A site made of exposed strand and nonpolar helix faces poses a double chemical problem: a binder must replace the water around the backbone with hydrogen bonds of its own, while fitting side chains against an uneven, oily surface. The target here, a glucokinase regulatory-like protein from Bacillaceae, presented such a site.

The target sequence was: MKIDTASTKEILHVMNKEDQKVALAVQEVLPNVEVAVEFVSELFQKEGRLIYVGAGTSGRTPYVIGALRYAKSVKAKTVALSCNGNSLIGKEADHSIEVVVGPEVLTGFTRLKAASAHKMILNMISTAAMIKVGKAYENLMIDVHVSNEKLKERAIGIICKITGVSYEQASQTLEEANNEVKTAVIMIKTNENYDTAKTLLNNAGGYVRKAIEHYV

The starting minibinder, of 72 residues, was: SELRRRLQELLPDSPIEIESSGNLLIVRYEVDGEPIEQAMIGPNLEEDPLSPEDVDLVVAVAAAVADDIRRQ

All structures and outcomes below were computed, and none was confirmed by experiment. Each design introduced mutations into the baseline, the best binder up to that point.

The first mutation, G22→N, replaced a loop glycine that had no steady contact with the target. The model suggested that it likely had no effect on binding. The asparagine rested against target M130, but binder N23 and D68 lost hydrogen bonds to the backbone of target S126 and I65, respectively. Gain and losses may have cancelled, and the baseline stayed.

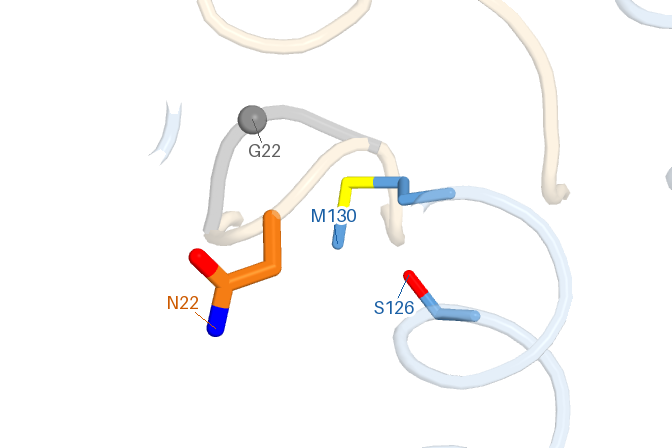
G22→N near target S126 and M130, with the old binder laid onto the new pose, the old residue gray, the new one orange and the target residues blue. Throughout, dashed lines are the polar contacts of just the one model drawn; a bond that most other predictions lack is treated as absent in the text.

In the binder's second helix, A64→R replaced an alanine that touched target A67. Predicted binding resembled that of the baseline, which was retained. Arginine stretched across target G66, A67 and Y70, but ordering such a flexible side chain may have cost as much as the contact returned.

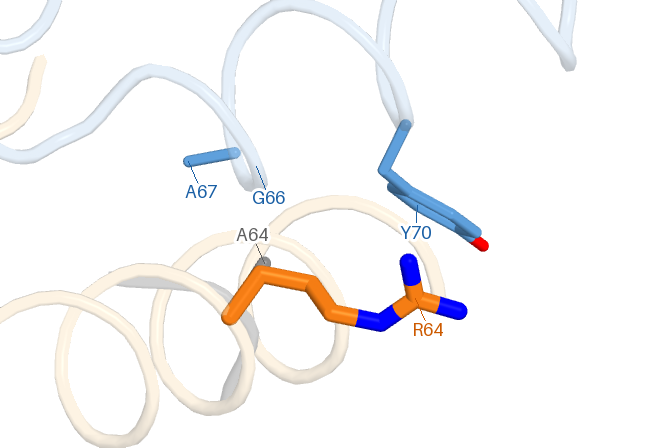
A64→R with target G66, A67 and Y70.

One turn earlier, A60→G removed a methyl group that lay against target Y70. According to the prediction, this variant bound no differently from the baseline, and it was set aside. Glycine only grazed the ring, suggesting that the methyl contributed little.

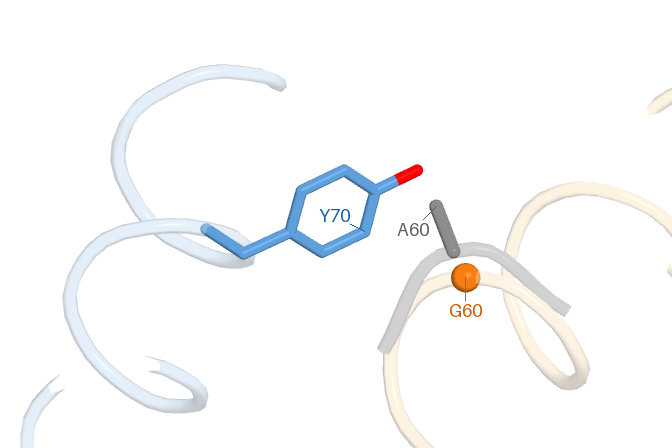
A60→G beside target Y70.

The next design combined M40→F, in the binder's third strand, with A64→R. The methionine had touched target R49 and I51, and the alanine target A67. By the model's account the pair likely enhanced binding, and it became the baseline.

F40 lay against target L50 and Y52, and R64 against target G66. The strand pairing also moved: binder A39 exchanged its backbone hydrogen bond with target Y52 for one with V53, and binder E37 lost its bond to target G54. Binder Q38 gained a hydrogen bond to target Y52. The phenyl ring may have favored this new register, although it was never tested without the arginine.

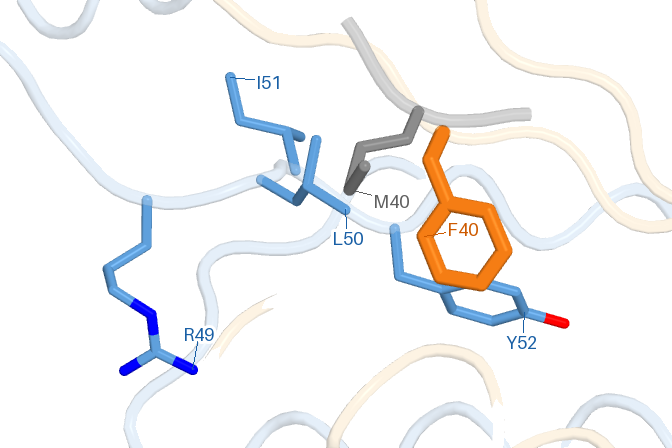
M40→F with target R49, L50, I51 and Y52.

A39→V and L57→R changed a strand alanine that touched target L122 and a helix leucine that touched target A71 and A76. Computed binding trailed that of the baseline. V39 kept the backbone bond to target V53 and added packing there, whereas R57 sat near target R49. Repulsion between like charges, along with the loss of leucine's packing, was a plausible cause, but neither mutation was isolated.

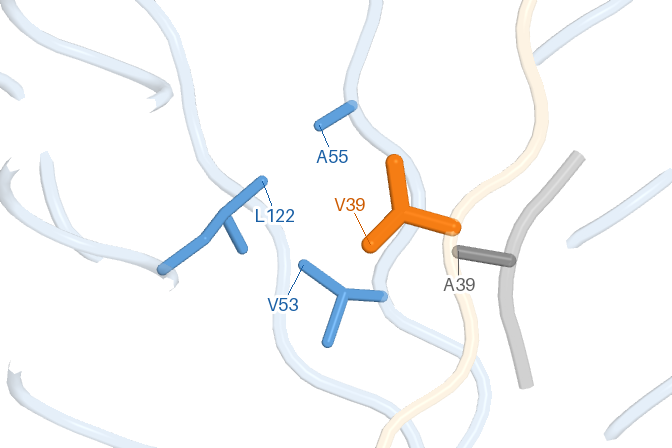
A39→V with target V53, A55 and L122.

I41→L was paired with D54→T. The strand isoleucine had contacted target F44, V53 and I125, while the helix aspartate formed a salt bridge with target R49 and a hydrogen bond to the backbone of target L50. The variant was predicted to bind better than the baseline, and both mutations were carried forward.

L41 preserved the backbone bond to target I51 and met target V40, I125 and S126. T54 leaned on target L50, and binder L24 gained contact with target S126. A better nonpolar fit may have outweighed the lost polar bonds, though the credit could not be divided.

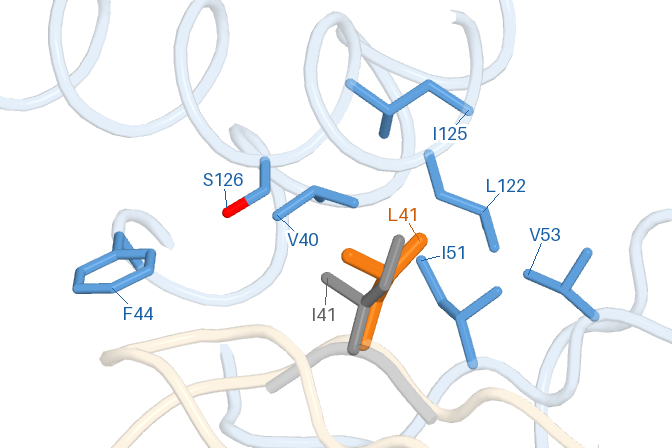
I41→L among target V40, F44, I51, V53, L122, I125 and S126.

E37→V and I69→F replaced a strand glutamate with no steady partner and a helix isoleucine that touched target Y63. The model indicated that they likely diminished binding greatly. V37 scarcely reached target V53 and G54, and F69 found no partner beyond Y63. Binder N23 lost its bond to the backbone of target S126, and binder P43 left target F44, so the damage may have been indirect.

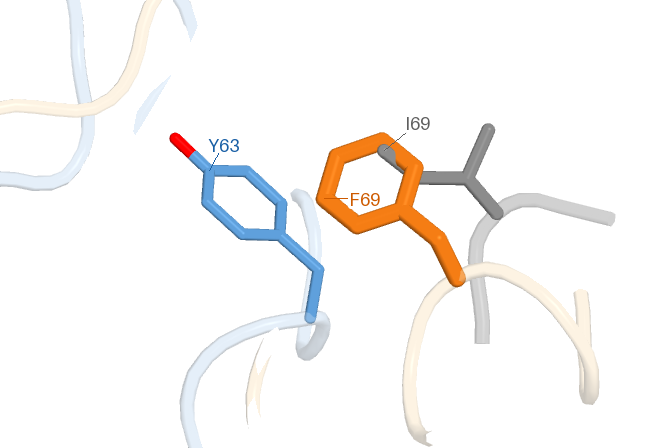
I69→F beside target Y63.

R64→E reversed the charge of a residue that had no steady target contact in this baseline. Modelled binding fell behind that of the baseline. Glutamate lay along target G66, A67 and Y70, while binder L24 parted from target S126. A carboxylate may have been costly to strip of water on that uncharged patch.

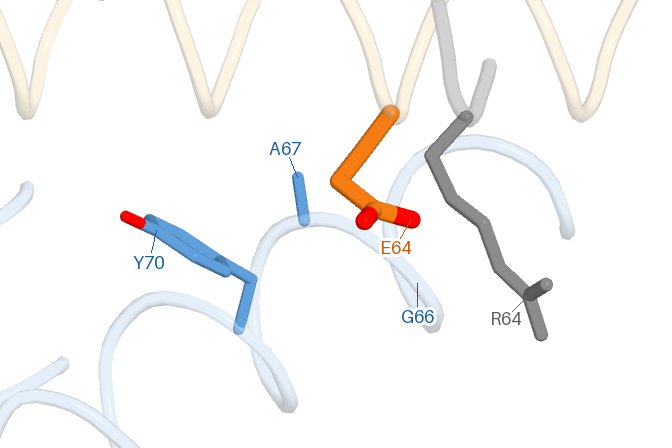
R64→E with target G66, A67 and Y70.

E37→I and T54→Y altered the unengaged glutamate and the threonine resting on target L50. According to the prediction, the variant bound far worse than the baseline. I37 made a backbone hydrogen bond with target G54 and binder Y54 met target R49, but the binder shifted and its N23 lost hold of target S126. The bulky tyrosine may have forced the move, although either mutation could have been responsible.

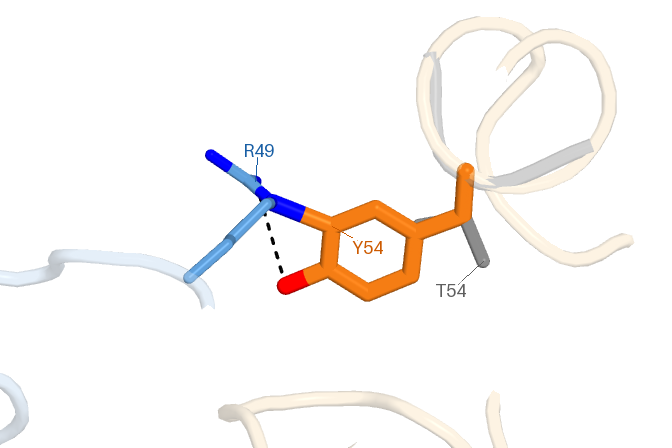
T54→Y near target R49, with the old binder laid onto the new pose.

L24→I and L57→Q replaced two leucines, one in the second strand against target L122 and S126, the other now against target L50. In the model, the pair likely weakened binding severely. I24 kept the same partners, Q57 only brushed target R49, and binder N23 lost its hydrogen bonds to target S126. Either polarity at position 57 or altered branching next to N23 could have accounted for the drop.

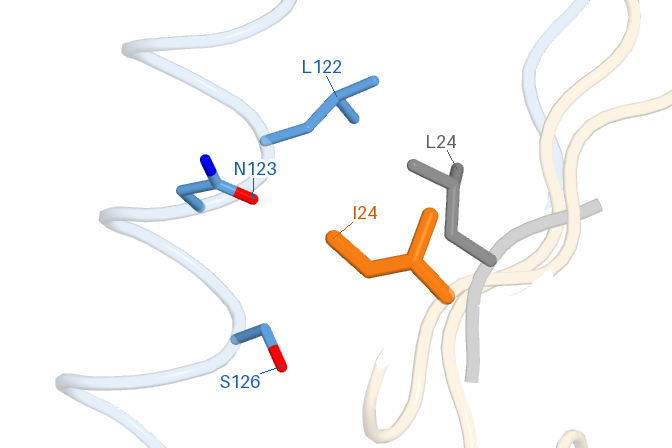
L24→I with target L122, N123 and S126.

A60→F and V61→W enlarged helix residues that touched target Y70 and Y52, respectively. Predicted binding trailed that of the baseline. F60 stayed on Y70, and W61 spread over target Y52, A67, Y70 and A71. However, binder Q38 lost its hydrogen bond to target Y52, and binder I36 and T54 lost packing. The large rings probably gained their contacts by displacing others.

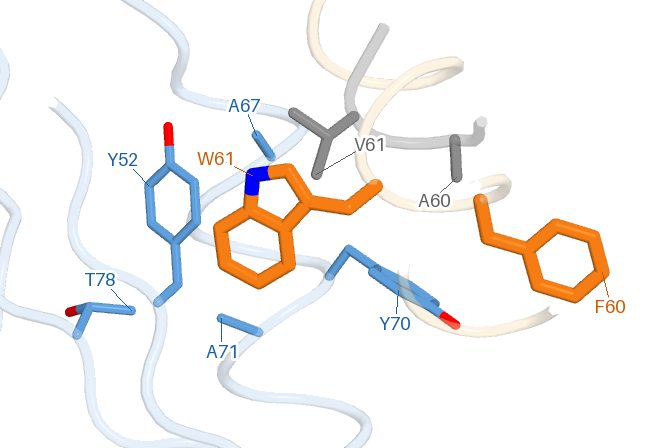
V61→W and A60→F with target Y52, A67, Y70, A71 and T78.

E34→A and P43→A trimmed a strand glutamate that grazed target Y63 and a loop proline that sat on target F44. The variant was expected to bind worse than the baseline. A34 had no steady partner, A43 still touched F44, and binder L24 lost contact with target S126. The local contacts explained little, though removing proline may have loosened the loop.

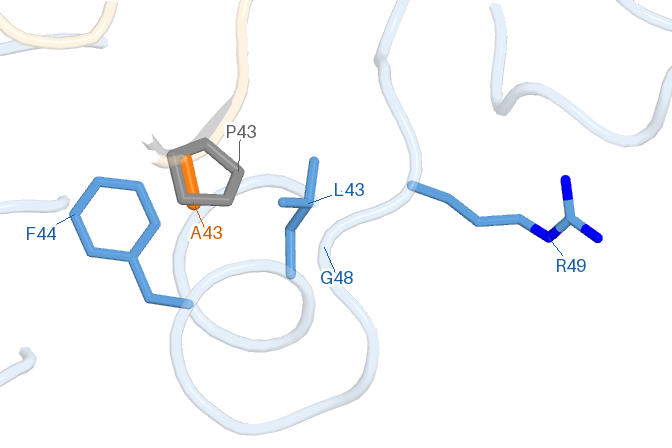
P43→A with target L43, F44, G48 and R49.

Q38→M and G42→D replaced the glutamine bonded to target Y52 and a loop glycine lightly touching target L43 and L50. The model suggested that they likely diminished binding. M38 hardly met Y52, and D42 only skimmed target F44 and R49. The binder shifted, breaking the backbone bond between its A39 and target V53. Losing the amide or crowding the glycine's position may have unseated the strand.

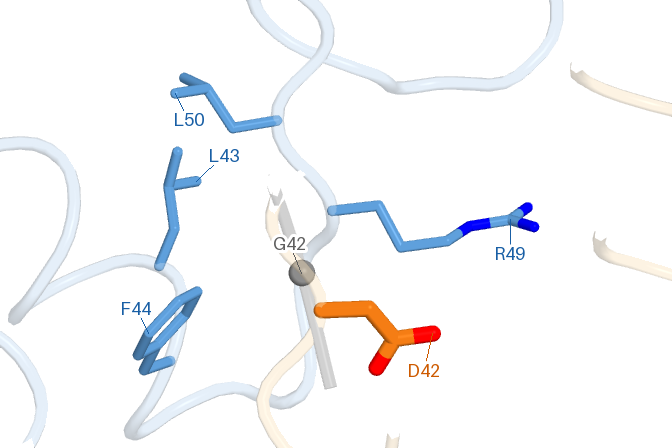
G42→D with target L43, F44, R49 and L50.

E37→F changed only the strand glutamate, which still lacked a steady contact. Computed binding fell short of the baseline's. The ring reached target A55, H118 and L122, but binder N23 again lost its hold on target S126. Accommodating a nonpolar group here may have disturbed the fit elsewhere, as the paired valine and isoleucine designs also suggested.

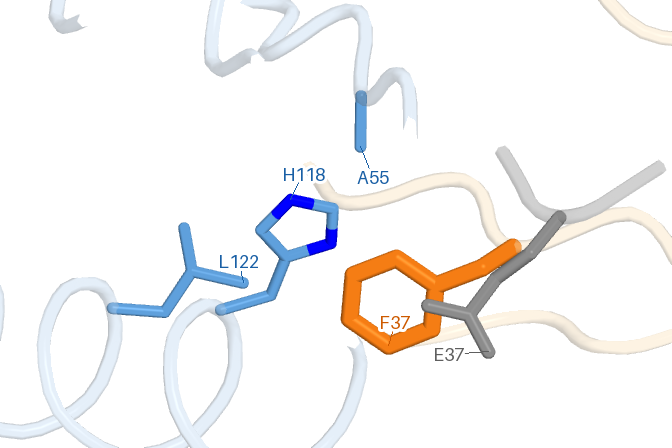
E37→F with target A55, H118 and L122.

R64→V put a small nonpolar residue in place of the unengaged arginine. According to the prediction, the variant bound no differently from the baseline, so arginine stayed. Valine touched target G66 and Y70, and binder L41 gained contact with target V53. Extra packing at position 64 again seemed to matter little.

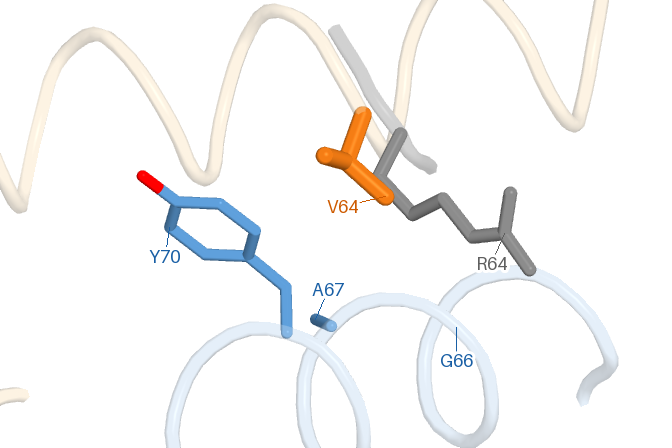
R64→V with target G66, A67 and Y70.

A60→G was then applied to the current baseline, in which the alanine still lay against target Y70. The model indicated that it likely enhanced binding, and it was kept. Glycine hardly reached Y70, but binder L41 gained target F44, I51 and V53 while giving up I125, and binder L45 and T54 left target L50. Removing the methyl may have let the binder settle more closely in the new strand register, which was absent when the same mutation made no difference.

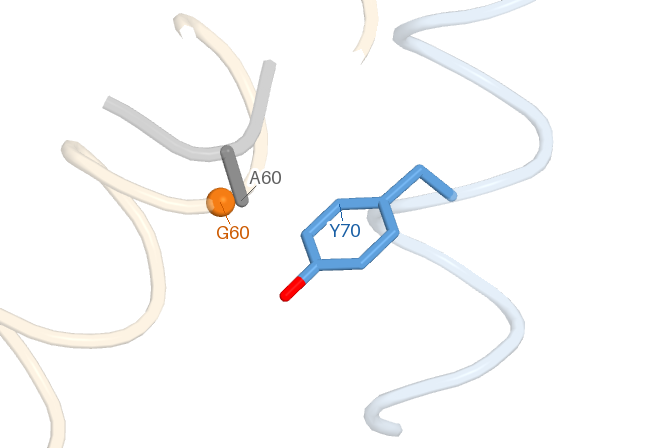
A60→G beside target Y70.

This design was the best overall. It carried M40→F, I41→L, D54→T, A60→G and A64→R, and was predicted to bind far better than the start, with a confidently modelled interface. Its sequence was: SELRRRLQELLPDSPIEIESSGNLLIVRYEVDGEPIEQAFLGPNLEEDPLSPETVDLVVGVAARVADDIRRQ

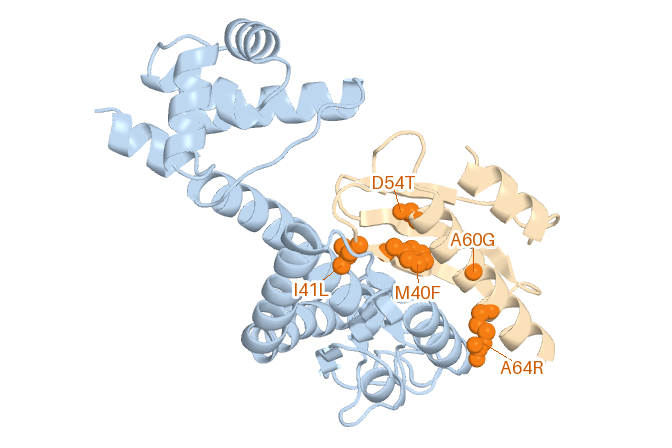
The final complex, with the target pale blue, the binder pale orange and side chains that differ from the start as orange spheres.

The predictions favored a binder strand paired through A39 and L41 with the backbone of target V53 and I51. Along it, the preferred design placed an aliphatic residue at position 41 against target V40 and F44, and both an aromatic ring at 40 and a hydrogen-bonding amide at 38 against target Y52. Binder N23 and L24 held target S126, and the loop after the strand kept its glycine and proline. On the binder helix, the predictions favored leucine at 57, minimal bulk at 60 and a modest nonpolar residue at 61, with V65, D68 and I69 covering target Y63.

They disfavored nonpolar replacements at binder position 37 and glutamate at the otherwise tolerant position 64. On the weaker evidence of paired mutations, they also disfavored polar residues at 57 and large rings at 54, 60, 61 and 69. Overall, they favored side chains that let the strand stay seated over those that merely touched more of the target.